# Mutating an antibody Fv against an archaeal Toprim domain-containing protein

Target, a Toprim domain-containing protein from Archaea: MPRLRKTLRTRVSMRQPRRAESAVRVIEELSTLDAGSQLIIVEGSKDKAALLKLGVKTKVMTLRSFLRLASTDWLERSEFSEVIVLTDFDRRGRFHSRTIKRICSGRVKVNTEYKGRLKQALGSWAKDVEGIPRFLRNYSGRETV

Starting Fv, numbered sequentially along its heavy (H:) and light (L:) chains: VH: EVQLQQSGAELVKPGASVKLSCTASGFTSSNPVFHWVKQRPEKGLEWIGRINTGYGYIKYDPKFQDKATITADTSSNTAYLQLSSLTSEDTAVYYCAGIRHFALHYWGQGTTLTVSS VL: DIQMTQSPASLSASVGETVTITCRASGNIDNELAWYQQKQGKSPQLLVYNANNLKDGVPSRFSGSGSGTQYSLKINSLQPEDFGSYYCQHYYSDPETFGGGTKLEIK

A model of the two together, with the target as the first chain:
Amino acid sequence: MPRLRKTLRTRVSMRQPRRAESAVRVIEELSTLDAGSQLIIVEGSKDKAALLKLGVKTKVMTLRSFLRLASTDWLERSEFSEVIVLTDFDRRGRFHSRTIKRICSGRVKVNTEYKGRLKQALGSWAKDVEGIPRFLRNYSGRETV
Amino acid sequence: EVQLQQSGAELVKPGASVKLSCTASGFTSSNPVFHWVKQRPEKGLEWIGRINTGYGYIKYDPKFQDKATITADTSSNTAYLQLSSLTSEDTAVYYCAGIRHFALHYWGQGTTLTVSS
Amino acid sequence: DIQMTQSPASLSASVGETVTITCRASGNIDNELAWYQQKQGKSPQLLVYNANNLKDGVPSRFSGSGSGTQYSLKINSLQPEDFGSYYCQHYYSDPETFGGGTKLEIK
Repeated sequence: MPRLRKTLRTRVSMRQPRRAESAVRVIEELSTLDAGSQLIIVEGSKDKAALLKLGVKTKVMTLRSFLRLASTDWLERSEFSEVIVLTDFDRRGRFHSRTIKRICSGRVKVNTEYKGRLKQALGSWAKDVEGIPRFLRNYSGRETV
Repeated sequence: EVQLQQSGAELVKPGASVKLSCTASGFTSSNPVFHWVKQRPEKGLEWIGRINTGYGYIKYDPKFQDKATITADTSSNTAYLQLSSLTSEDTAVYYCAGIRHFALHYWGQGTTLTVSS
Repeated sequence: DIQMTQSPASLSASVGETVTITCRASGNIDNELAWYQQKQGKSPQLLVYNANNLKDGVPSRFSGSGSGTQYSLKINSLQPEDFGSYYCQHYYSDPETFGGGTKLEIK
């Protein structure tokens, strides 16, 4: 995309501040959860790093680590009451969400609501949690212009 | 803030059964996990077992599997330890404990059980 | 089942001394180990979890260390309130066994 086209897209995107506000609201809610009772599952280490950069204090685990531990009684020994699914927003991520739901069935509550809200807010800007910091920088930059 | 309040001391005859209780307060809505621990006079701590009230998951040390029954009432945030066929070996202080980071972070005050003829 | 061997069983020390209590697990427990303090007639209290994480509010003169099967609790500059019994516990697997305890007495 040419630089001029990116500028035009930014100006059009800045005319929809509700999307950026929705994404920020989700991140703030994730940061105010009872950090001892919730577990956030992301697909990869870069997704985990992105949430840490955004100030999320709730425990975040990669899918790989979760699958390994959940094959034991680790969940049952834990204080976690809810697993929050934040896998990628594409078909692969939906498959992983179904896998997490199956593993957690009868063991712990699964919450996919935050993923749905983030997917709606981000639209085509990002396919994963890793892309959220860049998305927000584009919208926060509109206020300095 | 989190408090575990245990039932009062018990004096019972050999062969009887007893049910001890532990009520949690100050917890946020979560998946409480209660552990039970035995301590005989001049002895160390012995892990009896745990109950995860959200999953209905109960685990015992094999040494206590025929002695102890752990149950819970989630509506009152109360865990119970029932001990059966009491003998002098069951004379002890019984603690309930709650977890944080998998470790026993919160402890009740203990319930003294005396089994005497 | 994993057994915890705690040593010494008893220890006499003076205020201001530094002491170390050890626990050996019969198998790897991957730092899933806690240390508890119990004063006479009181409930146990958590000091350290995950081998080296100090519980909030515990004085920094307490520290935990170790890995695999070997773990230690160190108490620098003993204070009068530190005397009592100390227990390690693993929570790596079931049963979650305790060490035999260490009674720390004033000399």

All structures and binding effects described here were predicted by computation, not measured in a laboratory.

## H:55 to T, H:99 to P

What Y to T at position H:55 and I to P at H:99 did was sharply reduce predicted binding. In the starting design, H:Y55 lay against target residues E76 and R107 (target residues carry no prefix) and hydrogen-bonded to the F80 and R107 backbones. H:I99 rested on S78 and E79. The candidate had no reliable binding mode, and neither mutation could be blamed alone.

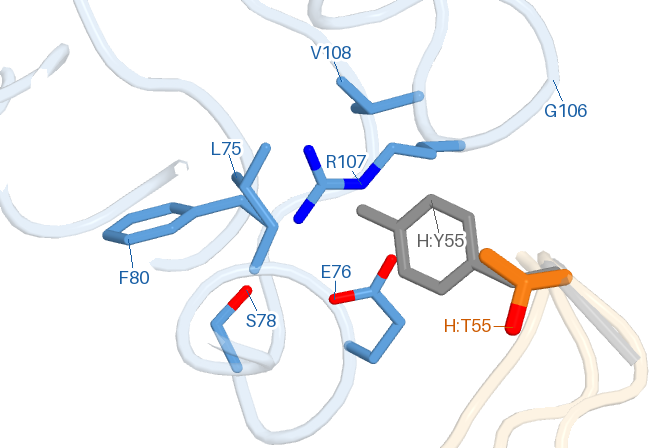
Y to T at H:55 on the earlier pose, near E76, F80 and R107, with the old side chain gray, the new orange and target residues blue. Only one of the repeated predictions is pictured each time, with dashes for its possible hydrogen bonds; the text goes by what most predictions agree on, which may be fewer bonds.

## H:55 to I, H:99 to R, H:100 to H

Calculations indicated that Y to I at position H:55, I to R at H:99 and R to H at H:100 strongly disfavored complex formation. H:R100 had only grazed D34, G36 and E79, so the more engaged tyrosine and isoleucine were likelier sources of the loss, although no dependable structure emerged to show this.

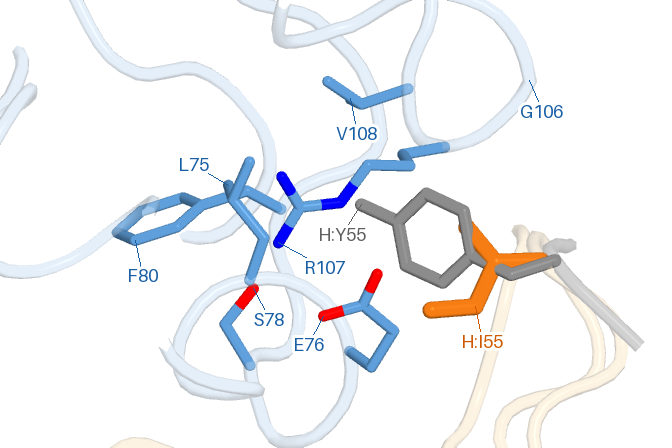
Y to I at H:55 on the earlier pose, near E76, F80 and R107.

## H:50 to K, H:57 to I

With R to K at position H:50 and Y to I at H:57, the binder's modelled hold loosened greatly, leaving its placement uncertain. H:R50 had formed a salt bridge with D73 and lain against R77, despite their like charges. H:Y57 had hydrogen-bonded to D73 and covered D73 and E76. Lysine kept the charge but lacked arginine's flat guanidinium group, which may have mattered.

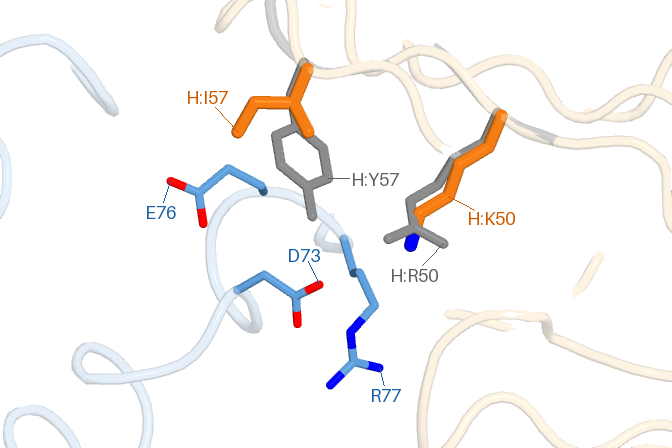
Y to I at H:57 and R to K at H:50 on the earlier pose, beside D73, E76 and R77.

## H:50 to N, L:91 to Q

R to N at position H:50 with Y to Q at L:91 was predicted to be strongly affinity-reducing. No credible complex resulted. Short, neutral asparagine could not replace the salt bridge to D73. L:Y91 had bonded to R77 through its own backbone, so any cost of losing its ring was probably indirect.

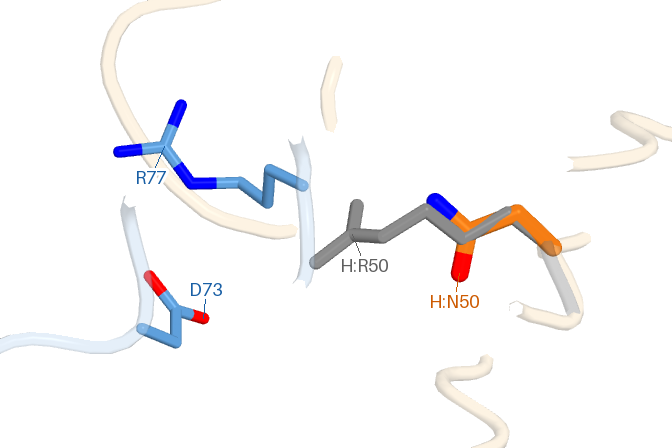
R to N at H:50 on the earlier pose, beside D73 and R77.

## H:30 to L, H:100 to N, H:102 to Y

Introduced together, S to L at position H:30, R to N at H:100 and F to Y at H:102 severely compromised computed affinity. The first two positions had made only glancing contacts, whereas H:F102 had nestled against W74, R77 and S78. An added hydroxyl may have fitted poorly there, but the candidate gave no trustworthy structure.

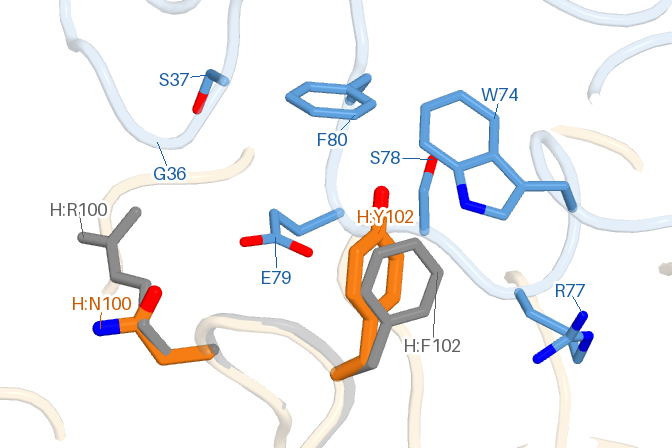
F to Y at H:102 and R to N at H:100 on the earlier pose, near W74, R77 and E79.

## H:57 to S, L:32 to D, L:94 to H

Y to S at position H:57, E to D at L:32 and D to H at L:94 basically left predicted binding as it was. H:S57 kept contact with E76 but lost D73, and L:32 gave up a faint contact with R77. Meanwhile, L:H94 replaced a like-charge approach to D73 with a hydrogen bond and leaned on R77, and H:N31 bonded to the F80 backbone. Gains and losses apparently cancelled, and the starting design remained the current lead.

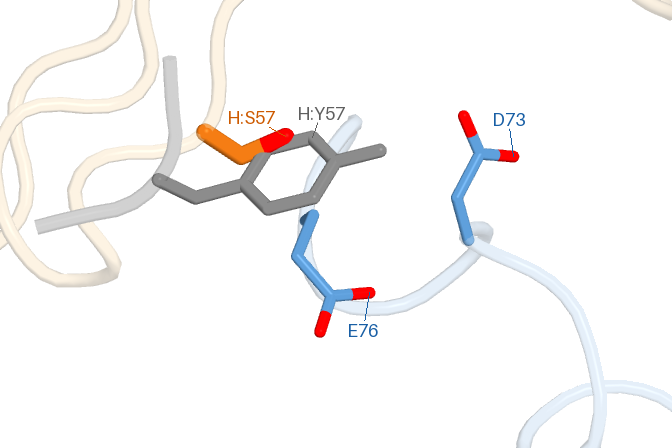
Y to S at H:57, beside D73 and E76.

## H:29 to R, H:55 to S

Calculations indicated that S to R at position H:29 and Y to S at H:55 favored complex formation. Where serine had merely brushed S37, H:R29 formed a salt bridge with E82, and H:P32 settled against E79. H:S55 gave up the tyrosine's packing and hydrogen bonds, only skimming E76, G106 and R107. The tyrosine was thus dispensable in this combination, despite its extensive contacts. The candidate became the current lead.

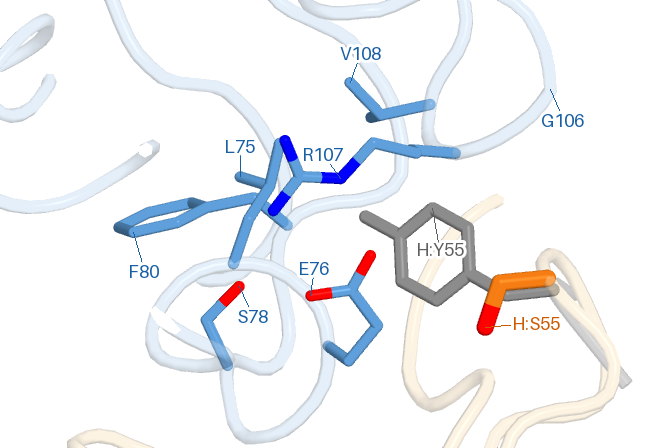
Y to S at H:55, near E76, G106 and R107.

## H:32 to N, H:52 to H, H:57 to M

With P to N at position H:32, N to H at H:52 and Y to M at H:57, the modelled hold tightened. Position H:32 exchanged contact with E79 for S81. H:H52 stayed against E76 but lost the hydrogen bond to its backbone. H:M57 spanned D73 and E76, whereas the current lead's tyrosine had rested on E76 alone. A better fit of shapes was a plausible cause, and all three mutations were carried forward.

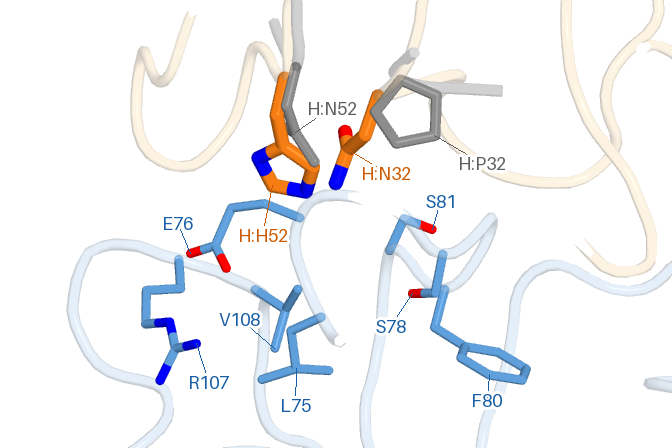
N to H at H:52 and P to N at H:32, near E76, F80 and S81.

## H:59 to P, H:99 to P

K to P at position H:59 with I to P at H:99 was computed to be strongly affinity-reducing, with no well-defined complex. H:K59 had scarcely reached D73, while H:I99 had covered S78 and E79. Proline restricts the backbone and removes its amide hydrogen, so either mutation could have distorted the binding surface.

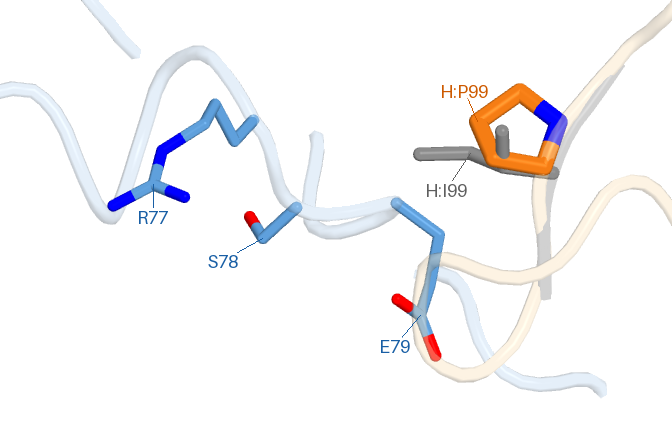
I to P at H:99 on the earlier pose, beside R77, S78 and E79.

## H:99 to D, H:101 to R

Introduced into the current lead, I to D at position H:99 and H to R at H:101 compromised predicted affinity. The binder adopted a different pose, with salt bridges from H:D99 to R77 and from H:R101 to E79. The arginine also bonded to the G36 backbone. These replaced the isoleucine's packing and the H:101 backbone bond to E79. Burying charges strips away their water, a cost the new pairs may not have repaid.

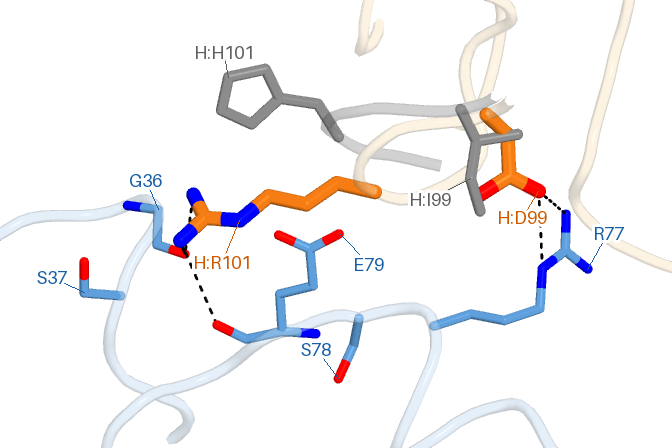
H to R at H:101 and I to D at H:99, with the old binder on the new pose, near G36, R77 and E79.

## H:29 to S, H:55 to F

What R to S at position H:29 and S to F at H:55 did was greatly reduce expected binding. Serine could not sustain the bridge to E82, and phenylalanine restored bulk beside E76 and R107 without tyrosine's hydrogen-bonding hydroxyl. The candidate, which could not be placed reliably, seemed to lack the advantages of either earlier arrangement.

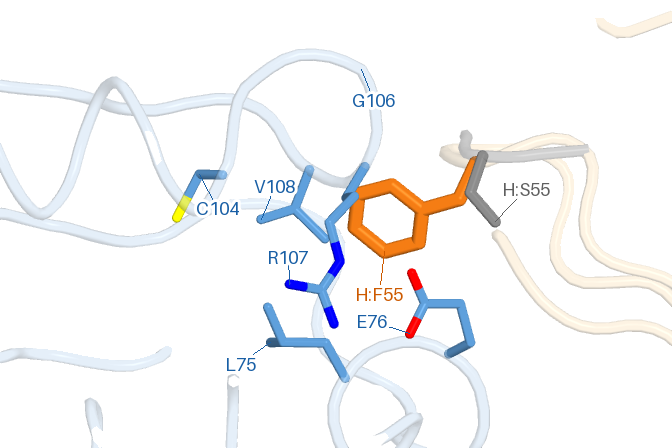
S to F at H:55 on the earlier pose, near E76, G106 and R107.

## H:57 to L, H:100 to L

Calculations indicated that M to L at position H:57 and R to L at H:100 strongly disfavored association. The pose shifted, and H:R29 parted from E82. H:L57 retained D73 but lost E76, while the light contacts of H:100 dwindled to E79 alone. Branched leucine may have followed the target helix less well than flexible methionine, though its effect was not isolated.

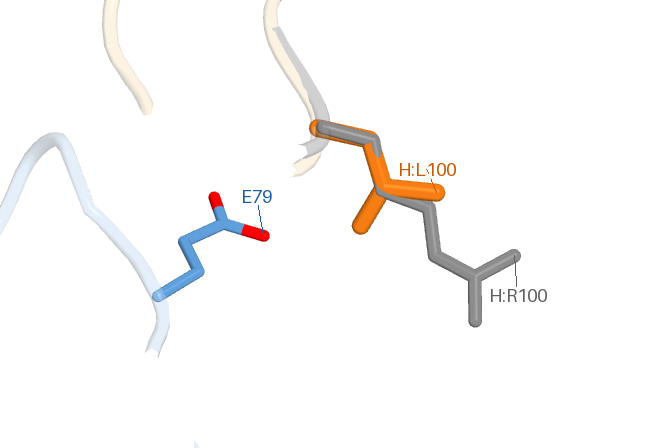
R to L at H:100, with the old binder on the new pose, beside E79.

## H:50 to K, H:54 to N

With R to K at position H:50 and G to N at H:54, the predicted hold loosened drastically, and no convincing pose remained. This candidate again removed the arginine that engaged D73 and R77. However, H:G54 had sat just within reach of G106 and R107, where adding a side chain might also have been costly.

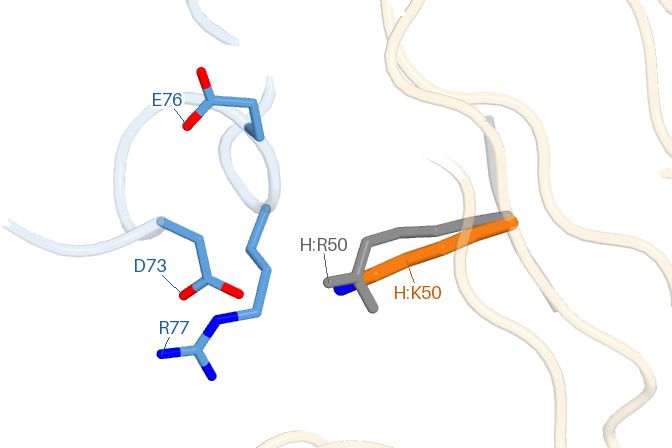
R to K at H:50 on the earlier pose, beside D73, E76 and R77.

## H:100 to Q, L:96 to D

R to Q at position H:100 with E to D at L:96 was predicted to be affinity-enhancing. L:E96 had hardly met R77, but the shorter L:D96 formed a salt bridge with it, as L:D94 now did too. H:Q100 remained peripheral, near A35 and E79. Better charge pairing around R77 probably helped, even as the bridge from H:R29 to E82 disappeared. Both mutations entered the current lead.

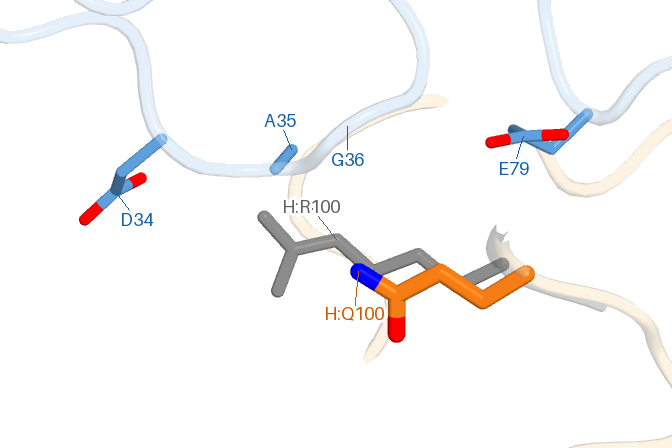
R to Q at H:100, near D34, A35, G36 and E79.

## L:94 to N, L:96 to S

Introduced into the light chain, D to N at position L:94 and D to S at L:96 severely compromised modelled affinity. Both carboxylates that had paired with R77 were gone, and the binding mode became uncertain. Relieving the repulsion between L:D94 and D73 evidently did not compensate, suggesting that R77 needed an acidic partner.

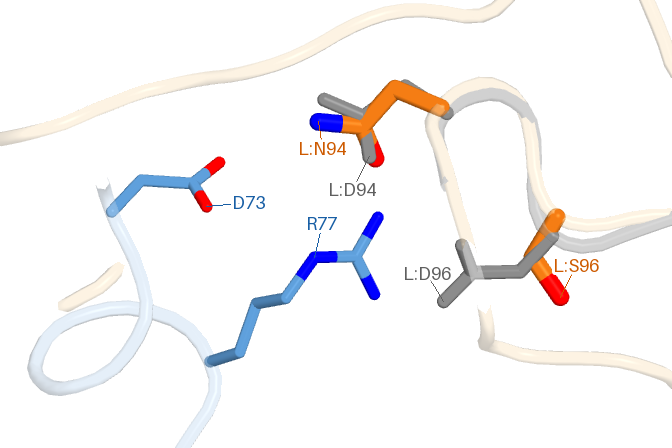
D to N at L:94 and D to S at L:96 on the earlier pose, beside D73 and R77.

## H:52 to N, H:55 to R, H:102 to Y

The net effect of H to N at position H:52, S to R at H:55 and F to Y at H:102 was far weaker predicted binding. H:H52 had rested on E76, and H:S55 had by now tucked against E76 and R107, with a backbone-to-backbone hydrogen bond to G106. H:F102 had fitted against W74, R77 and S78. Crowding at H:55 or H:102 was plausible, but no reliable structure confirmed it.

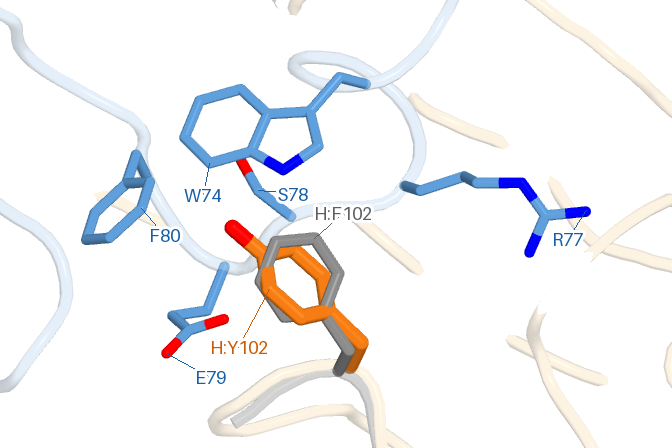
F to Y at H:102 on the earlier pose, near W74, R77 and S78.

## H:55 to R, H:99 to L

Calculations indicated that S to R at position H:55 and I to L at H:99 strongly disfavored complex formation. Leucine preserved contact with S78 and E79, but H:R55 lay against V108 in place of serine's partners E76, G106 and R107. In the shifted pose, H:R50 and H:M57 lost their grip on D73 and H:H52 left E76, while new contacts formed with F80 and S81. The long arginine was the likelier cause.

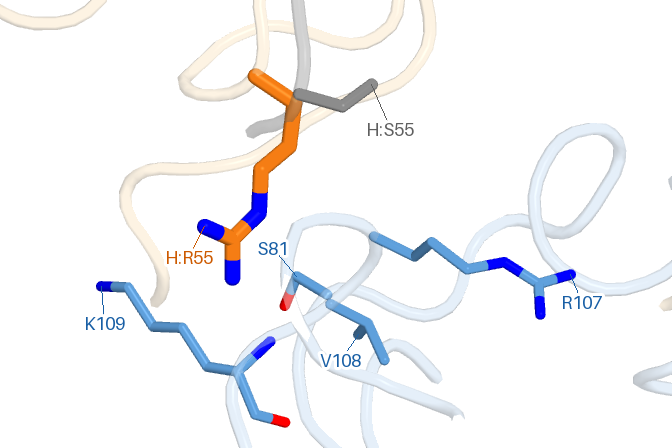
S to R at H:55, with the old binder on the new pose, near S81, R107 and V108.

## The resulting design and what the target favored

The best design was the candidate that introduced H:Q100 and L:D96, having inherited H:R29, H:N32, H:H52, H:S55 and H:M57. Its predicted binding was far better than that of the starting Fv, and its interface was modelled with confidence.

Final sequence: VH: EVQLQQSGAELVKPGASVKLSCTASGFTRSNNVFHWVKQRPEKGLEWIGRIHTGSGMIKYDPKFQDKATITADTSSNTAYLQLSSLTSEDTAVYYCAGIQHFALHYWGQGTTLTVSS VL: DIQMTQSPASLSASVGETVTITCRASGNIDNELAWYQQKQGKSPQLLVYNANNLKDGVPSRFSGSGSGTQYSLKINSLQPEDFGSYYCQHYYSDPDTFGGGTKLEIK

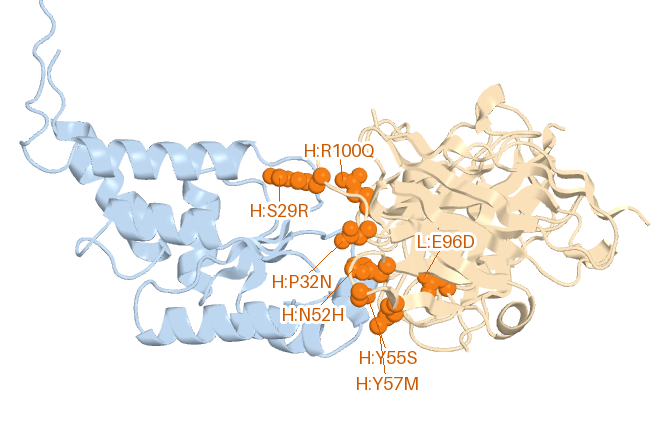
The final complex, with the target pale blue, the binder pale orange and side chains that differ from the start as orange spheres.

The predictions favored a binder centered on the target helix from D73 to R77 and the loop after it. The charged positions called for complementary partners: arginine at H:50 for D73, and aspartates at L:94 and L:96 for R77. Nonpolar H:I99 and H:F102 together covered W74 and R77 to E79, while the backbones of H:101 and H:102 bonded to E79 and that of L:91 to R77. Histidine at H:52, flexible methionine at H:57 and a small serine at H:55 suited the surface around E76, and asparagine at H:32 met S81.

The predictions disfavored candidates that replaced H:R50 or H:I99, put tyrosine at H:102, exchanged H:S55 for a bulky residue, or neutralized both aspartates facing R77. Because mutations always came in groups, these preferences remained inferences. New salt bridges accompanied predicted gains when the pose was preserved, but did not rescue the candidate that gave up the central packing at H:99.